The target is a thioredoxin family protein from Oceanispirochaeta, and the sequence shown may be only one domain of it. The binder is an antibody Fv, a heavy and a light variable domain. Every structure and every change in binding below comes from a computational model judging predicted interfaces; nothing here has been measured.

Target: MIKLTELNDNESLKAMEHGDFSEEILNSAPYVIVIMTQSWCPDWIAQRSVLATMTGRDDLKVYYLEYDKKEYRSDFTYFKETNFSNSLIPYLRYYKNGKFEIDNNFGSRRRINNWLKA

Starting design: VH: QVQLQQSGPGLVKPSQTLSLTCGISGDSISGVEVYWNWLRQSPSRGLEWLGRTFVYLIQVNDYAVSMKSRITINPDTSRNQFSLQLNSVTPEDTAVYYCARRVLEPPEDDDDDGDVWGRGTLVTVSS VL: QSVLTQPPSASGTPGQRVTISCSGSSSYISKIDINWYQQVPGKPPKLLIYYDDERPSGVSDRFSGSKSGTSASLAISGLQSEDEADYYCEALPSGDFDIVFGGGTKLTVL

Backbone model:
Amino acid sequence: MIKLTELNDNESLKAMEHGDFSEEILNSAPYVIVIMTQSWCPDWIAQRSVLATMTGRDDLKVYYLEYDKKEYRSDFTYFKETNFSNSLIPYLRYYKNGKFEIDNNFGSRRRINNWLKA
Amino acid sequence: QVQLQQSGPGLVKPSQTLSLTCGISGDSISGVEVYWNWLRQSPSRGLEWLGRTFVYLIQVNDYAVSMKSRITINPDTSRNQFSLQLNSVTPEDTAVYYCARRVLEPPEDDDDDGDVWGRGTLVTVSS
Amino acid sequence: QSVLTQPPSASGTPGQRVTISCSGSSSYISKIDINWYQQVPGKPPKLLIYYDDERPSGVSDRFSGSKSGTSASLAISGLQSEDEADYYCEALPSGDFDIVFGGGTKLTVL
């Protein structure tokens, strides 16, 4: 299974301050996905299920943040919608070797596998 | 094999409530990656999505903006079914109504049926 | 809504390749996923293409989807008489957006 790592609050706060996730996060593996979402969202529940059914890889790290549960919810919502121009959830950003490549609002098995293959 | 069986009256008078039920066999209504939808089709408006319910850990309903004030979709986990209620109908609500199991990602093999639609129920709104 | 526009009809002869378009504003089309459905008379719609260009298991590789700019396209190669049906595109946004269908295209096989 592809395992999920929760972003800690310090990393979320740094992202808001600097406009994107830190090099510590984005260089933690050759392939990094960061998922910004809310805990109640059905598409997010489904997204967890997709990742749980996919074979894990040492070259991929997937981070998530359920920002509806955080004191900084309003600030993070503003950051996501203004800096990333996306008001939908879940919101997935895909990085290769620390560089942003693609984003979407649902990472199906086919989409993720195609991105990893490319 | 997943099958959907629709039931409900085919004739409803204006201002009354349209009420339909969709029974599910071969699957549980409480499923991840699956939405349970109501749609309709008429010659004048074509296919229209009305709303959906998601029932896994929590219940979340989404309704079309044009329908929000009049529509209710109710899952019933004990009977493995979900219903549509549309209040204050007019002749413009005359259509074939479909319930549908719709998946976020169709399966690559035969282990899951993917999308499944009911046969449709013609509902006529007339005096 | 009239967000997605399809030609009302299309035609071809057996063996030909036909395309059916589904048009919208560039800003809308670039943000959403497009599905395609086939509806044979008297039956409910059947999914042909999802996420712009992916085929479900059991759908012939004669059907393909693409999306660019202001439109999405369904292509049918090696046209057969049983391809005569109505075809609908669907915008399937994630989150709180409405699901919207195009007006449909009636394909006639001559």

Residues are numbered sequentially along each chain, not by an antibody scheme.

In the starting pose, the heavy chain covers a greasy patch of the target. Y35 and F54 rest on P42, and V32, F54, Y56 and I58 reach I45. Y35 also hydrogen-bonds to D43. Beside this patch the target shows three arginines in a row. Heavy E33 and E105 form salt bridges with R109, heavy E108 and light E54 with R110, and light D33 with R111. Light Y50 and Y51 lie along the same strip, and light F97 touches L88. Each mutant below is compared with the incumbent, the best design so far.

## Heavy Y35L + E105H + E108Y, light S94Y

Should I prioritize heavy Y35L + heavy E105H + heavy E108Y + light S94Y when choosing which binders to make?

No, deprioritize it; predicted binding falls a long way, and the incumbent stays. In the incumbent, heavy E105 and E108 pair with the target's R109 and R110. H105 keeps only marginal contact with V50 and F106, while Y108 lies on R109. L35 still touches P42 but loses the hydrogen bond to D43, and light Y94 gains N105. The whole pose shifts. Removing two negative charges beside arginines probably hurts, though four edits made together can't be ranked.

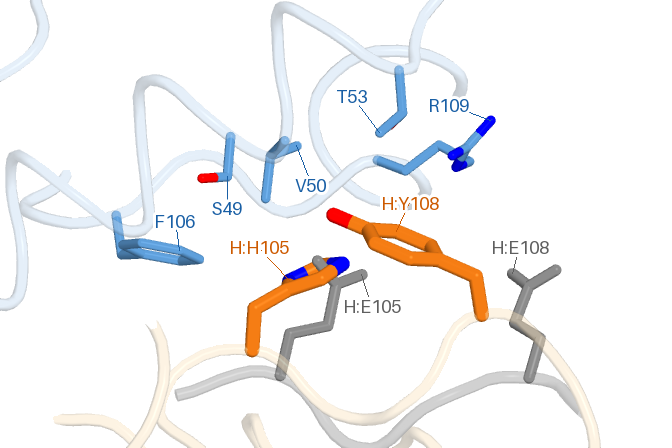
Heavy E105H and E108Y near target S49, V50, T53, F106 and R109, with the old side chains gray, the new ones orange, the target blue, and the old binder laid onto the new pose. Each close-up shows one of several predicted models, with close polar atoms joined by dashes; the text goes by what most predictions agree on, which may be fewer bonds.

## Heavy I58F

When you have a moment, I would like to know how the heavy I58F mutant compares with the incumbent in its affinity for the target.

It is predicted to match the incumbent closely, so the incumbent stays. I58, in CDR-H2, rests on the target's W40 and I45, and F58 covers the same two residues. One greasy side chain seems to do the job of another here. Elsewhere, the salt bridge from heavy E108 to R110 drops out of the model without a clear cost.

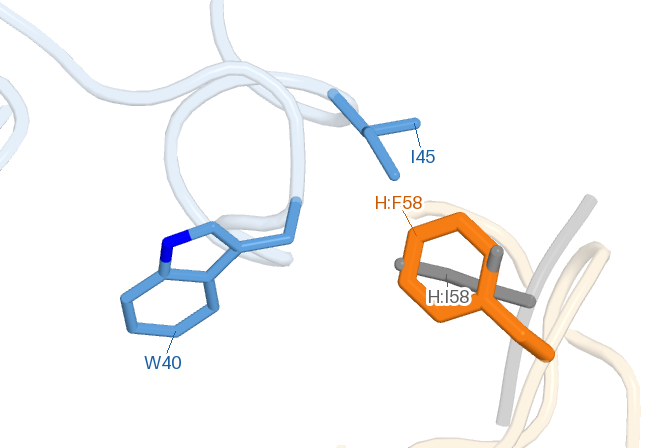
Heavy I58F beside target W40 and I45.

## Heavy F54G

True or false: with heavy F54G, the binder no longer binds the target as well as the incumbent.

True, by a wide margin in the model, and the incumbent stays. F54 lies on P42 and I45 of the target; G54 has no side chain and keeps no steady contact. The pose shifts, and heavy Y35 loses P42 while heavy E33 loses its salt bridge with R109. The likely reason is the hole left where a large aromatic ring had filled the greasy patch.

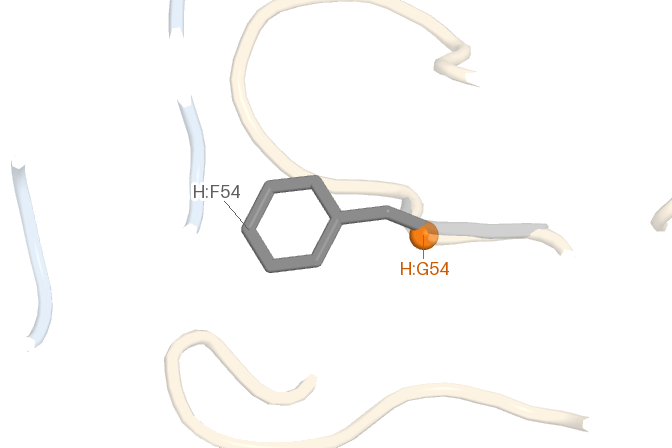
Heavy F54G, with the old binder laid onto the new pose; no target residue is close enough to be drawn.

## Heavy E105M

Is heavy E105M something I'd regret ordering, binding-wise?

Probably; predicted binding gets much worse, and the incumbent is kept. E105, in CDR-H3, has a salt bridge with the target's R109 and hydrogen bonds to the backbone of R109 and R110. M105 turns instead to A46, S49 and V50, and the pose shifts. Methionine finds greasy neighbors, but it carries no charge to offer an arginine, which plausibly explains the loss.

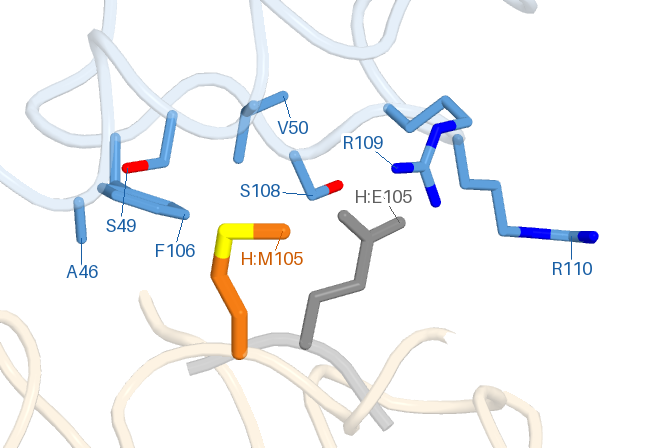
Heavy E105M near target A46, S49, V50, F106, S108, R109 and R110.

## Heavy E105D

Should I prioritize heavy E105D when choosing which binders to make?

Yes, prioritize it; binding is predicted to rise, and this mutant becomes the incumbent. D105 keeps the negative charge on a side chain one carbon shorter. It still touches S108 and R109, still forms the salt bridge with R109, and still hydrogen-bonds to that residue's backbone. The hydrogen bond to the backbone of R110 is gone. Keeping the charge fits with binding being preserved, but the contacts don't show why it should improve.

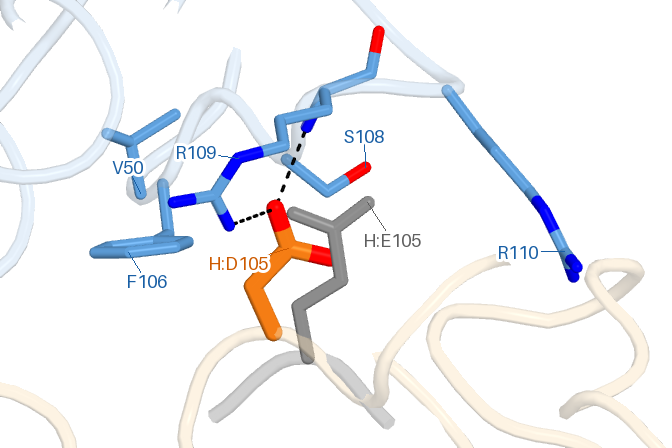
Heavy E105D near target V50, F106, S108, R109 and R110.

## Light Y50D + Y51I

When you have a moment, I would like to know how the light Y50D + light Y51I mutant compares with the incumbent in its affinity for the target.

It is expected to fall short, so the incumbent stays. Y50 hydrogen-bonds to the target's R110, while D50 makes no steady contact. Y51 lies across F106, S108 and R111; I51 keeps only R111. The likely cost is the loss of two rings with polar tips from a strip that is both greasy and charged, although the pair doesn't show which tyrosine matters more.

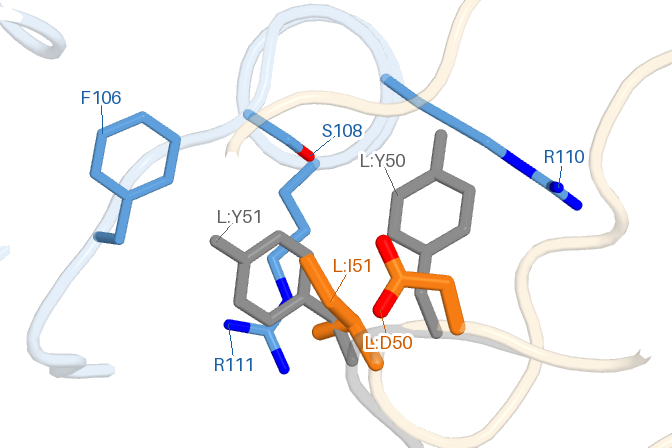
Light Y50D and Y51I near target F106, S108, R110 and R111.

## Heavy E108S

True or false: with heavy E108S, the binder no longer binds the target as well as the incumbent.

True, and the predicted drop is large; the incumbent stays. E108, in CDR-H3, lies against the target's R110, and S108 leaves only a marginal contact there. The pose also shifts: heavy V32 and E33 move toward V50, and E33 gives up its salt bridge with R109. Serine is shorter and uncharged, so it probably makes a poor partner for an arginine.

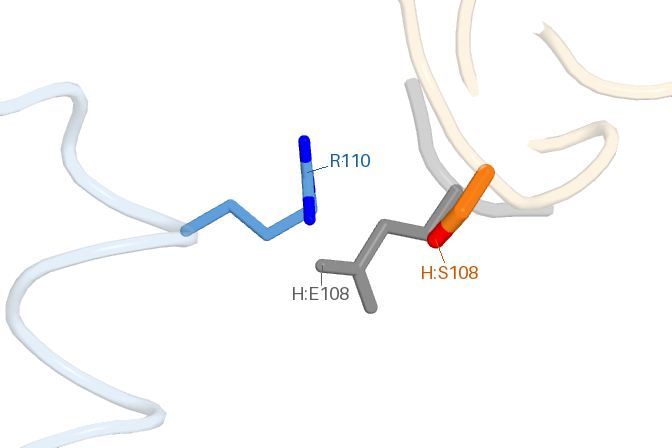
Heavy E108S near target R110, with the old binder laid onto the new pose.

## Heavy Y35L + D105L + P107F, light Y51F

Is heavy Y35L + heavy D105L + heavy P107F + light Y51F something I'd regret ordering, binding-wise?

Probably; the model expects much weaker binding, and the incumbent stays. In the incumbent, Y35 holds P42 and D43, D105 holds R109, and light Y51 covers F106, S108 and R111, while P107 only grazes R110. The mutant's predicted pose is too uncertain to read new contacts from. Losing the charge of D105 is a plausible contributor, but the four edits can't be separated.

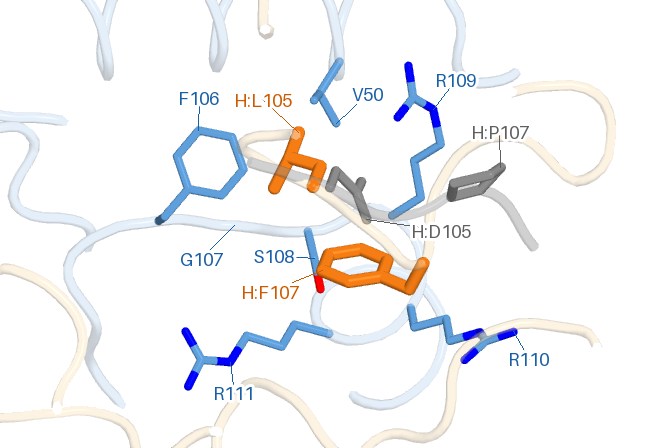
Heavy D105L and P107F near target V50, F106 through R111, with the mutant laid onto the earlier design's pose.

## Heavy Y35L + F54G

Should I prioritize heavy Y35L + heavy F54G when choosing which binders to make?

No, deprioritize it; predicted binding falls, and the incumbent is unchanged. L35 stays on the target's P42 but loses the hydrogen bond to D43, and G54 drops both P42 and I45. Heavy R52 gains a salt bridge with D43, while V32 loses I45 and S49. The new charge pair apparently doesn't make up for two missing aromatic rings.

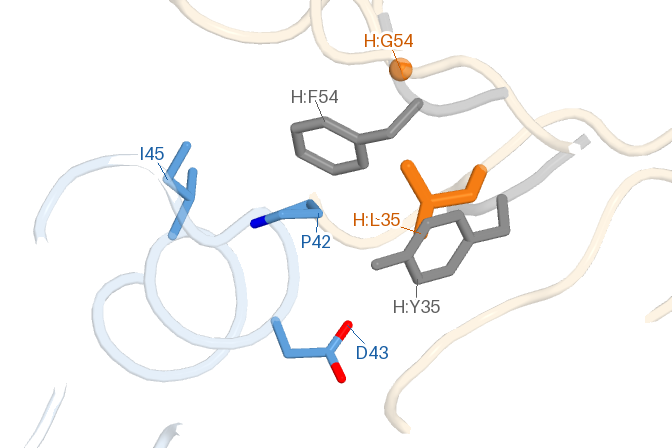
Heavy Y35L and F54G near target P42, D43 and I45.

## Heavy Y35F

When you have a moment, I would like to know how the heavy Y35F mutant compares with the incumbent in its affinity for the target.

It is predicted to fall far short, and the incumbent stays. This edit removes a single hydroxyl. F35 still rests on the target's P42 and even adds A46, but the hydrogen bond to D43 is lost and the pose shifts. Heavy R52 again pairs with D43, without rescuing the design. Since the ring remains, the hydroxyl itself seems to matter.

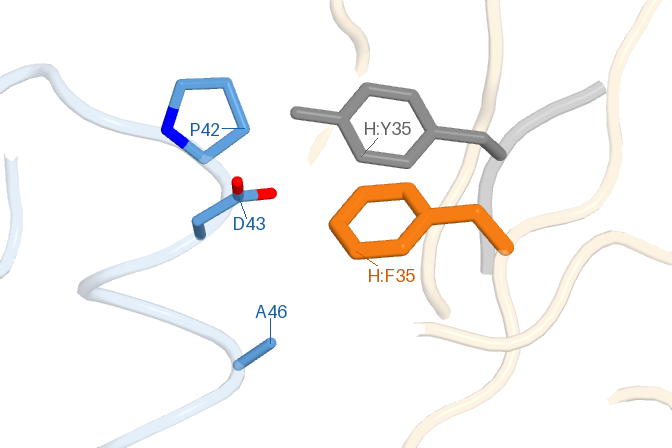
Heavy Y35F near target P42, D43 and A46.

## Heavy E33G + V60T, light D33K + Y51P

True or false: with heavy E33G + heavy V60T + light D33K + light Y51P, the binder no longer binds the target as well as the incumbent.

True, it is predicted to bind less well, and the incumbent stays. Heavy G33 loses the hydrogen bond to S49 and the salt bridge with R109, keeping a slight touch on A46. T60 stays on P42 as V60 did. Light K33 gives up the salt bridge with R111, and light P51 loses all steady contact. Putting a positive charge near arginines is a likely problem, but the edits came together and the blame can't be assigned.

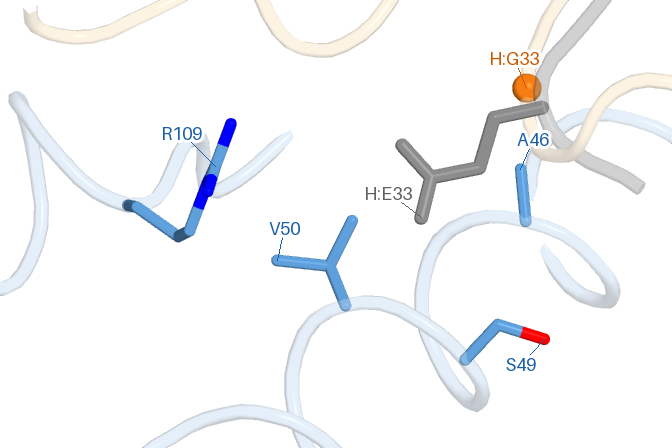
Heavy E33G near target A46, S49, V50 and R109.

## Light P93D + F97Y

Is light P93D + light F97Y something I'd regret ordering, binding-wise?

No, the model predicts improved binding, and this mutant becomes the incumbent. Both edits sit in CDR-L3. In the incumbent, F97 has no steady contact and P93 only brushes the target's L88. Y97 now rests on L88, as does the neighboring light L92, while D93 touches nothing steadily. Better cover over a greasy leucine may be the reason, though the two edits aren't tested apart.

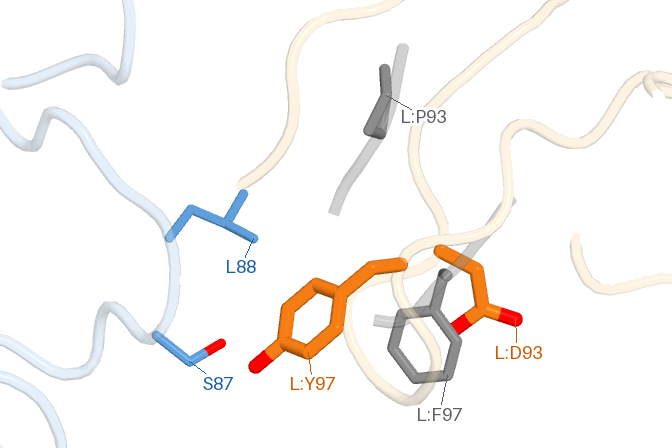
Light P93D and F97Y near target S87 and L88.

## Heavy F54L

Should I prioritize heavy F54L when choosing which binders to make?

No, deprioritize it; binding is predicted to fall sharply, and the incumbent stays. F54 covers the target's P42 and I45, whereas L54 only grazes P42. Heavy I58 also loses W40, and heavy E33 loses its salt bridge with R109. Leucine is greasy but smaller and not aromatic, so it probably fills this patch poorly.

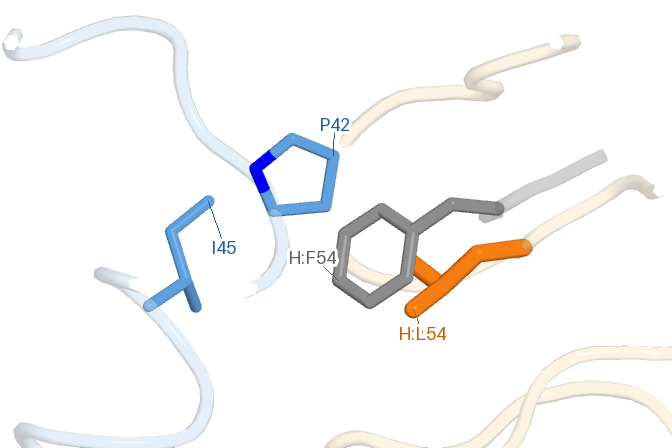
Heavy F54L near target P42 and I45.

## Heavy Y35L, light D33E

When you have a moment, I would like to know how the heavy Y35L + light D33E mutant compares with the incumbent in its affinity for the target.

It is predicted to fall far short, leaving the incumbent in place. Light E33 keeps the salt bridge with the target's R111 and adds a hydrogen bond to the backbone of N105. Heavy L35, however, has only slight contact with P42 and D43. The lost tyrosine hydroxyl is the likelier culprit, since Y35F also fared badly, but this pair alone can't prove it.

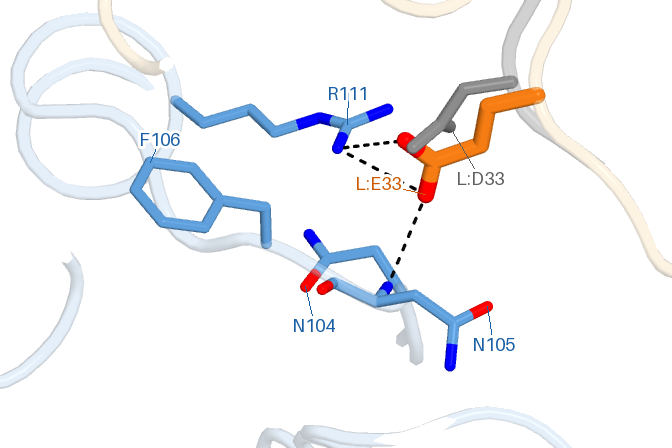
Light D33E near target N104, N105, F106 and R111.

## Heavy F54S + V60K + L104M, light D33L

True or false: with heavy F54S + heavy V60K + heavy L104M + light D33L, the binder no longer binds the target as well as the incumbent.

True, with a large predicted loss, and the incumbent stays. In the incumbent, F54 and V60 rest on P42, L104 touches D43, A46 and F106, and light D33 pairs with R111. The mutant has no dependable pose, so its contacts can't be compared. Swapping a large ring for small, polar serine at 54 plausibly contributes, but no single edit can be blamed.

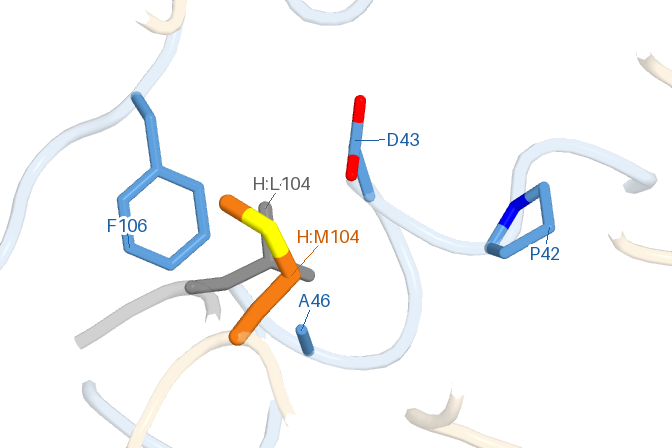
Heavy L104M near target P42, D43, A46 and F106.

## Heavy G31N + E33L + R102E, light D52N

Is heavy G31N + heavy E33L + heavy R102E + light D52N something I'd regret ordering, binding-wise?

No, it is expected to improve binding, and it becomes the incumbent. Heavy L33 stays on the target's A46 but gives up the hydrogen bond to S49 and the salt bridge with R109. N31 and E102 touch nothing steadily, as before, and light N52 only skims R111, like D52. Other contacts thin out too: light Y51 loses F106 and S108. Leucine may suit the greasy A46, but the contacts don't really explain the gain, and it belongs to the four edits jointly.

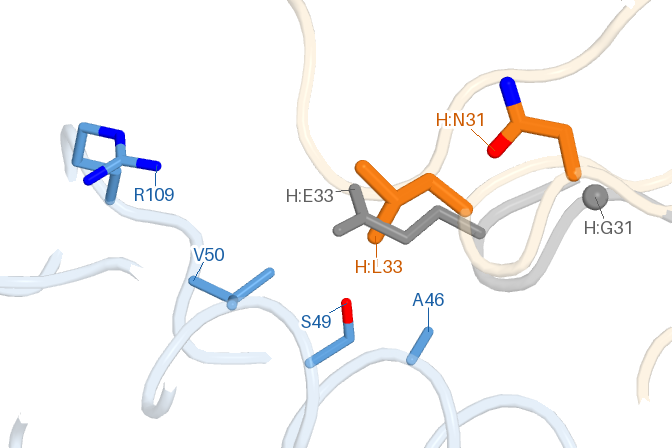
Heavy G31N and E33L near target A46, S49, V50 and R109.

## Light D33W + E54Y

Should I prioritize light D33W + light E54Y when choosing which binders to make?

No, deprioritize it; predicted binding falls steeply, and the incumbent stays. W33 gains D103, N104 and N105 of the target, including a hydrogen bond to N105, but loses the salt bridge with R111. Y54 touches R110 and R111 and hydrogen-bonds to R111, but the salt bridge with R110 and the hydrogen bond to N114 are gone. Two lost negative charges beside arginines probably outweigh the new contacts.

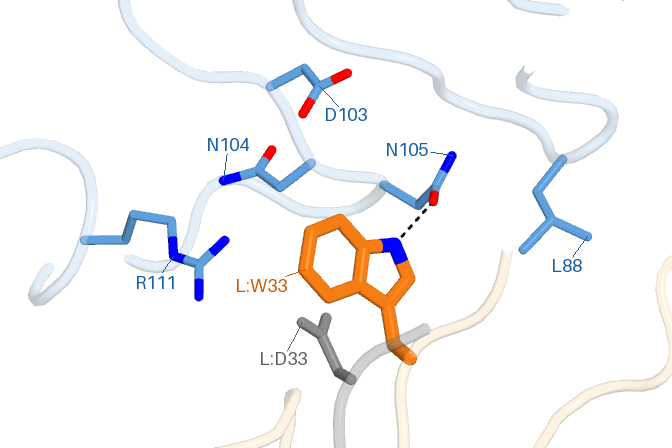
Light D33W near target L88, D103, N104, N105 and R111.

## The best design

The overall best is the incumbent carrying heavy G31N, E33L, R102E and E105D with light D52N, P93D and F97Y. It is predicted to bind far better than the starting design.

Final design: VH: QVQLQQSGPGLVKPSQTLSLTCGISGDSISNVLVYWNWLRQSPSRGLEWLGRTFVYLIQVNDYAVSMKSRITINPDTSRNQFSLQLNSVTPEDTAVYYCAREVLDPPEDDDDDGDVWGRGTLVTVSS VL: QSVLTQPPSASGTPGQRVTISCSGSSSYISKIDINWYQQVPGKPPKLLIYYNDERPSGVSDRFSGSKSGTSASLAISGLQSEDEADYYCEALDSGDYDIVFGGGTKLTVL

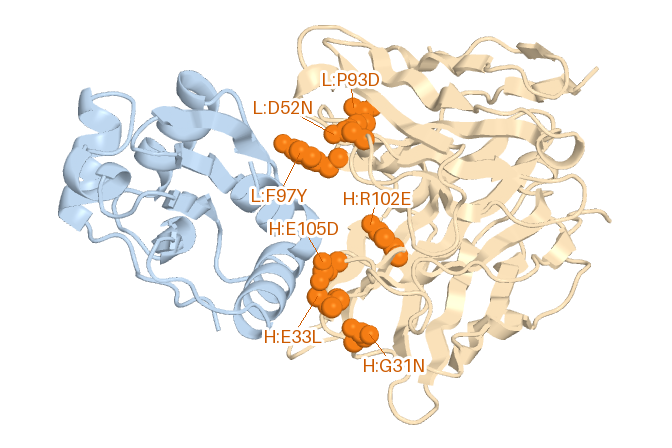
The whole final complex, target pale blue and binder pale orange, with side chains that differ from the start shown as orange spheres.

## What this target wants from a binder

The predictions favor an aromatic anchor on the greasy patch. Heavy F54 should stay phenylalanine: glycine and leucine each cost a lot on their own. Heavy Y35 should stay tyrosine, because removing only its hydroxyl, which reaches D43, is costly. Heavy 58 is more forgiving, accepting isoleucine or phenylalanine against W40 and I45.

Along the arginine strip, the predictions favor negative charge, but not everywhere. Heavy 105 wants an acid, with aspartate preferred over glutamate and methionine poor. Heavy E108 should not become serine. Light D33 and E54 look worth keeping as acids facing R111 and R110, though their replacements were tested only in combinations. Heavy 33 is the exception: leucine there is part of an improved set, despite losing a salt bridge with R109.

On the light chain, Y50 and Y51 are best left alone, since every set that changes them does worse, although neither was tested singly. Tyrosine at 97, tried together with P93D, seems to suit L88. Above all, avoid shrinking the aromatic anchors or stripping acids from heavy 105 and 108; new contacts elsewhere rarely make up for either in these models.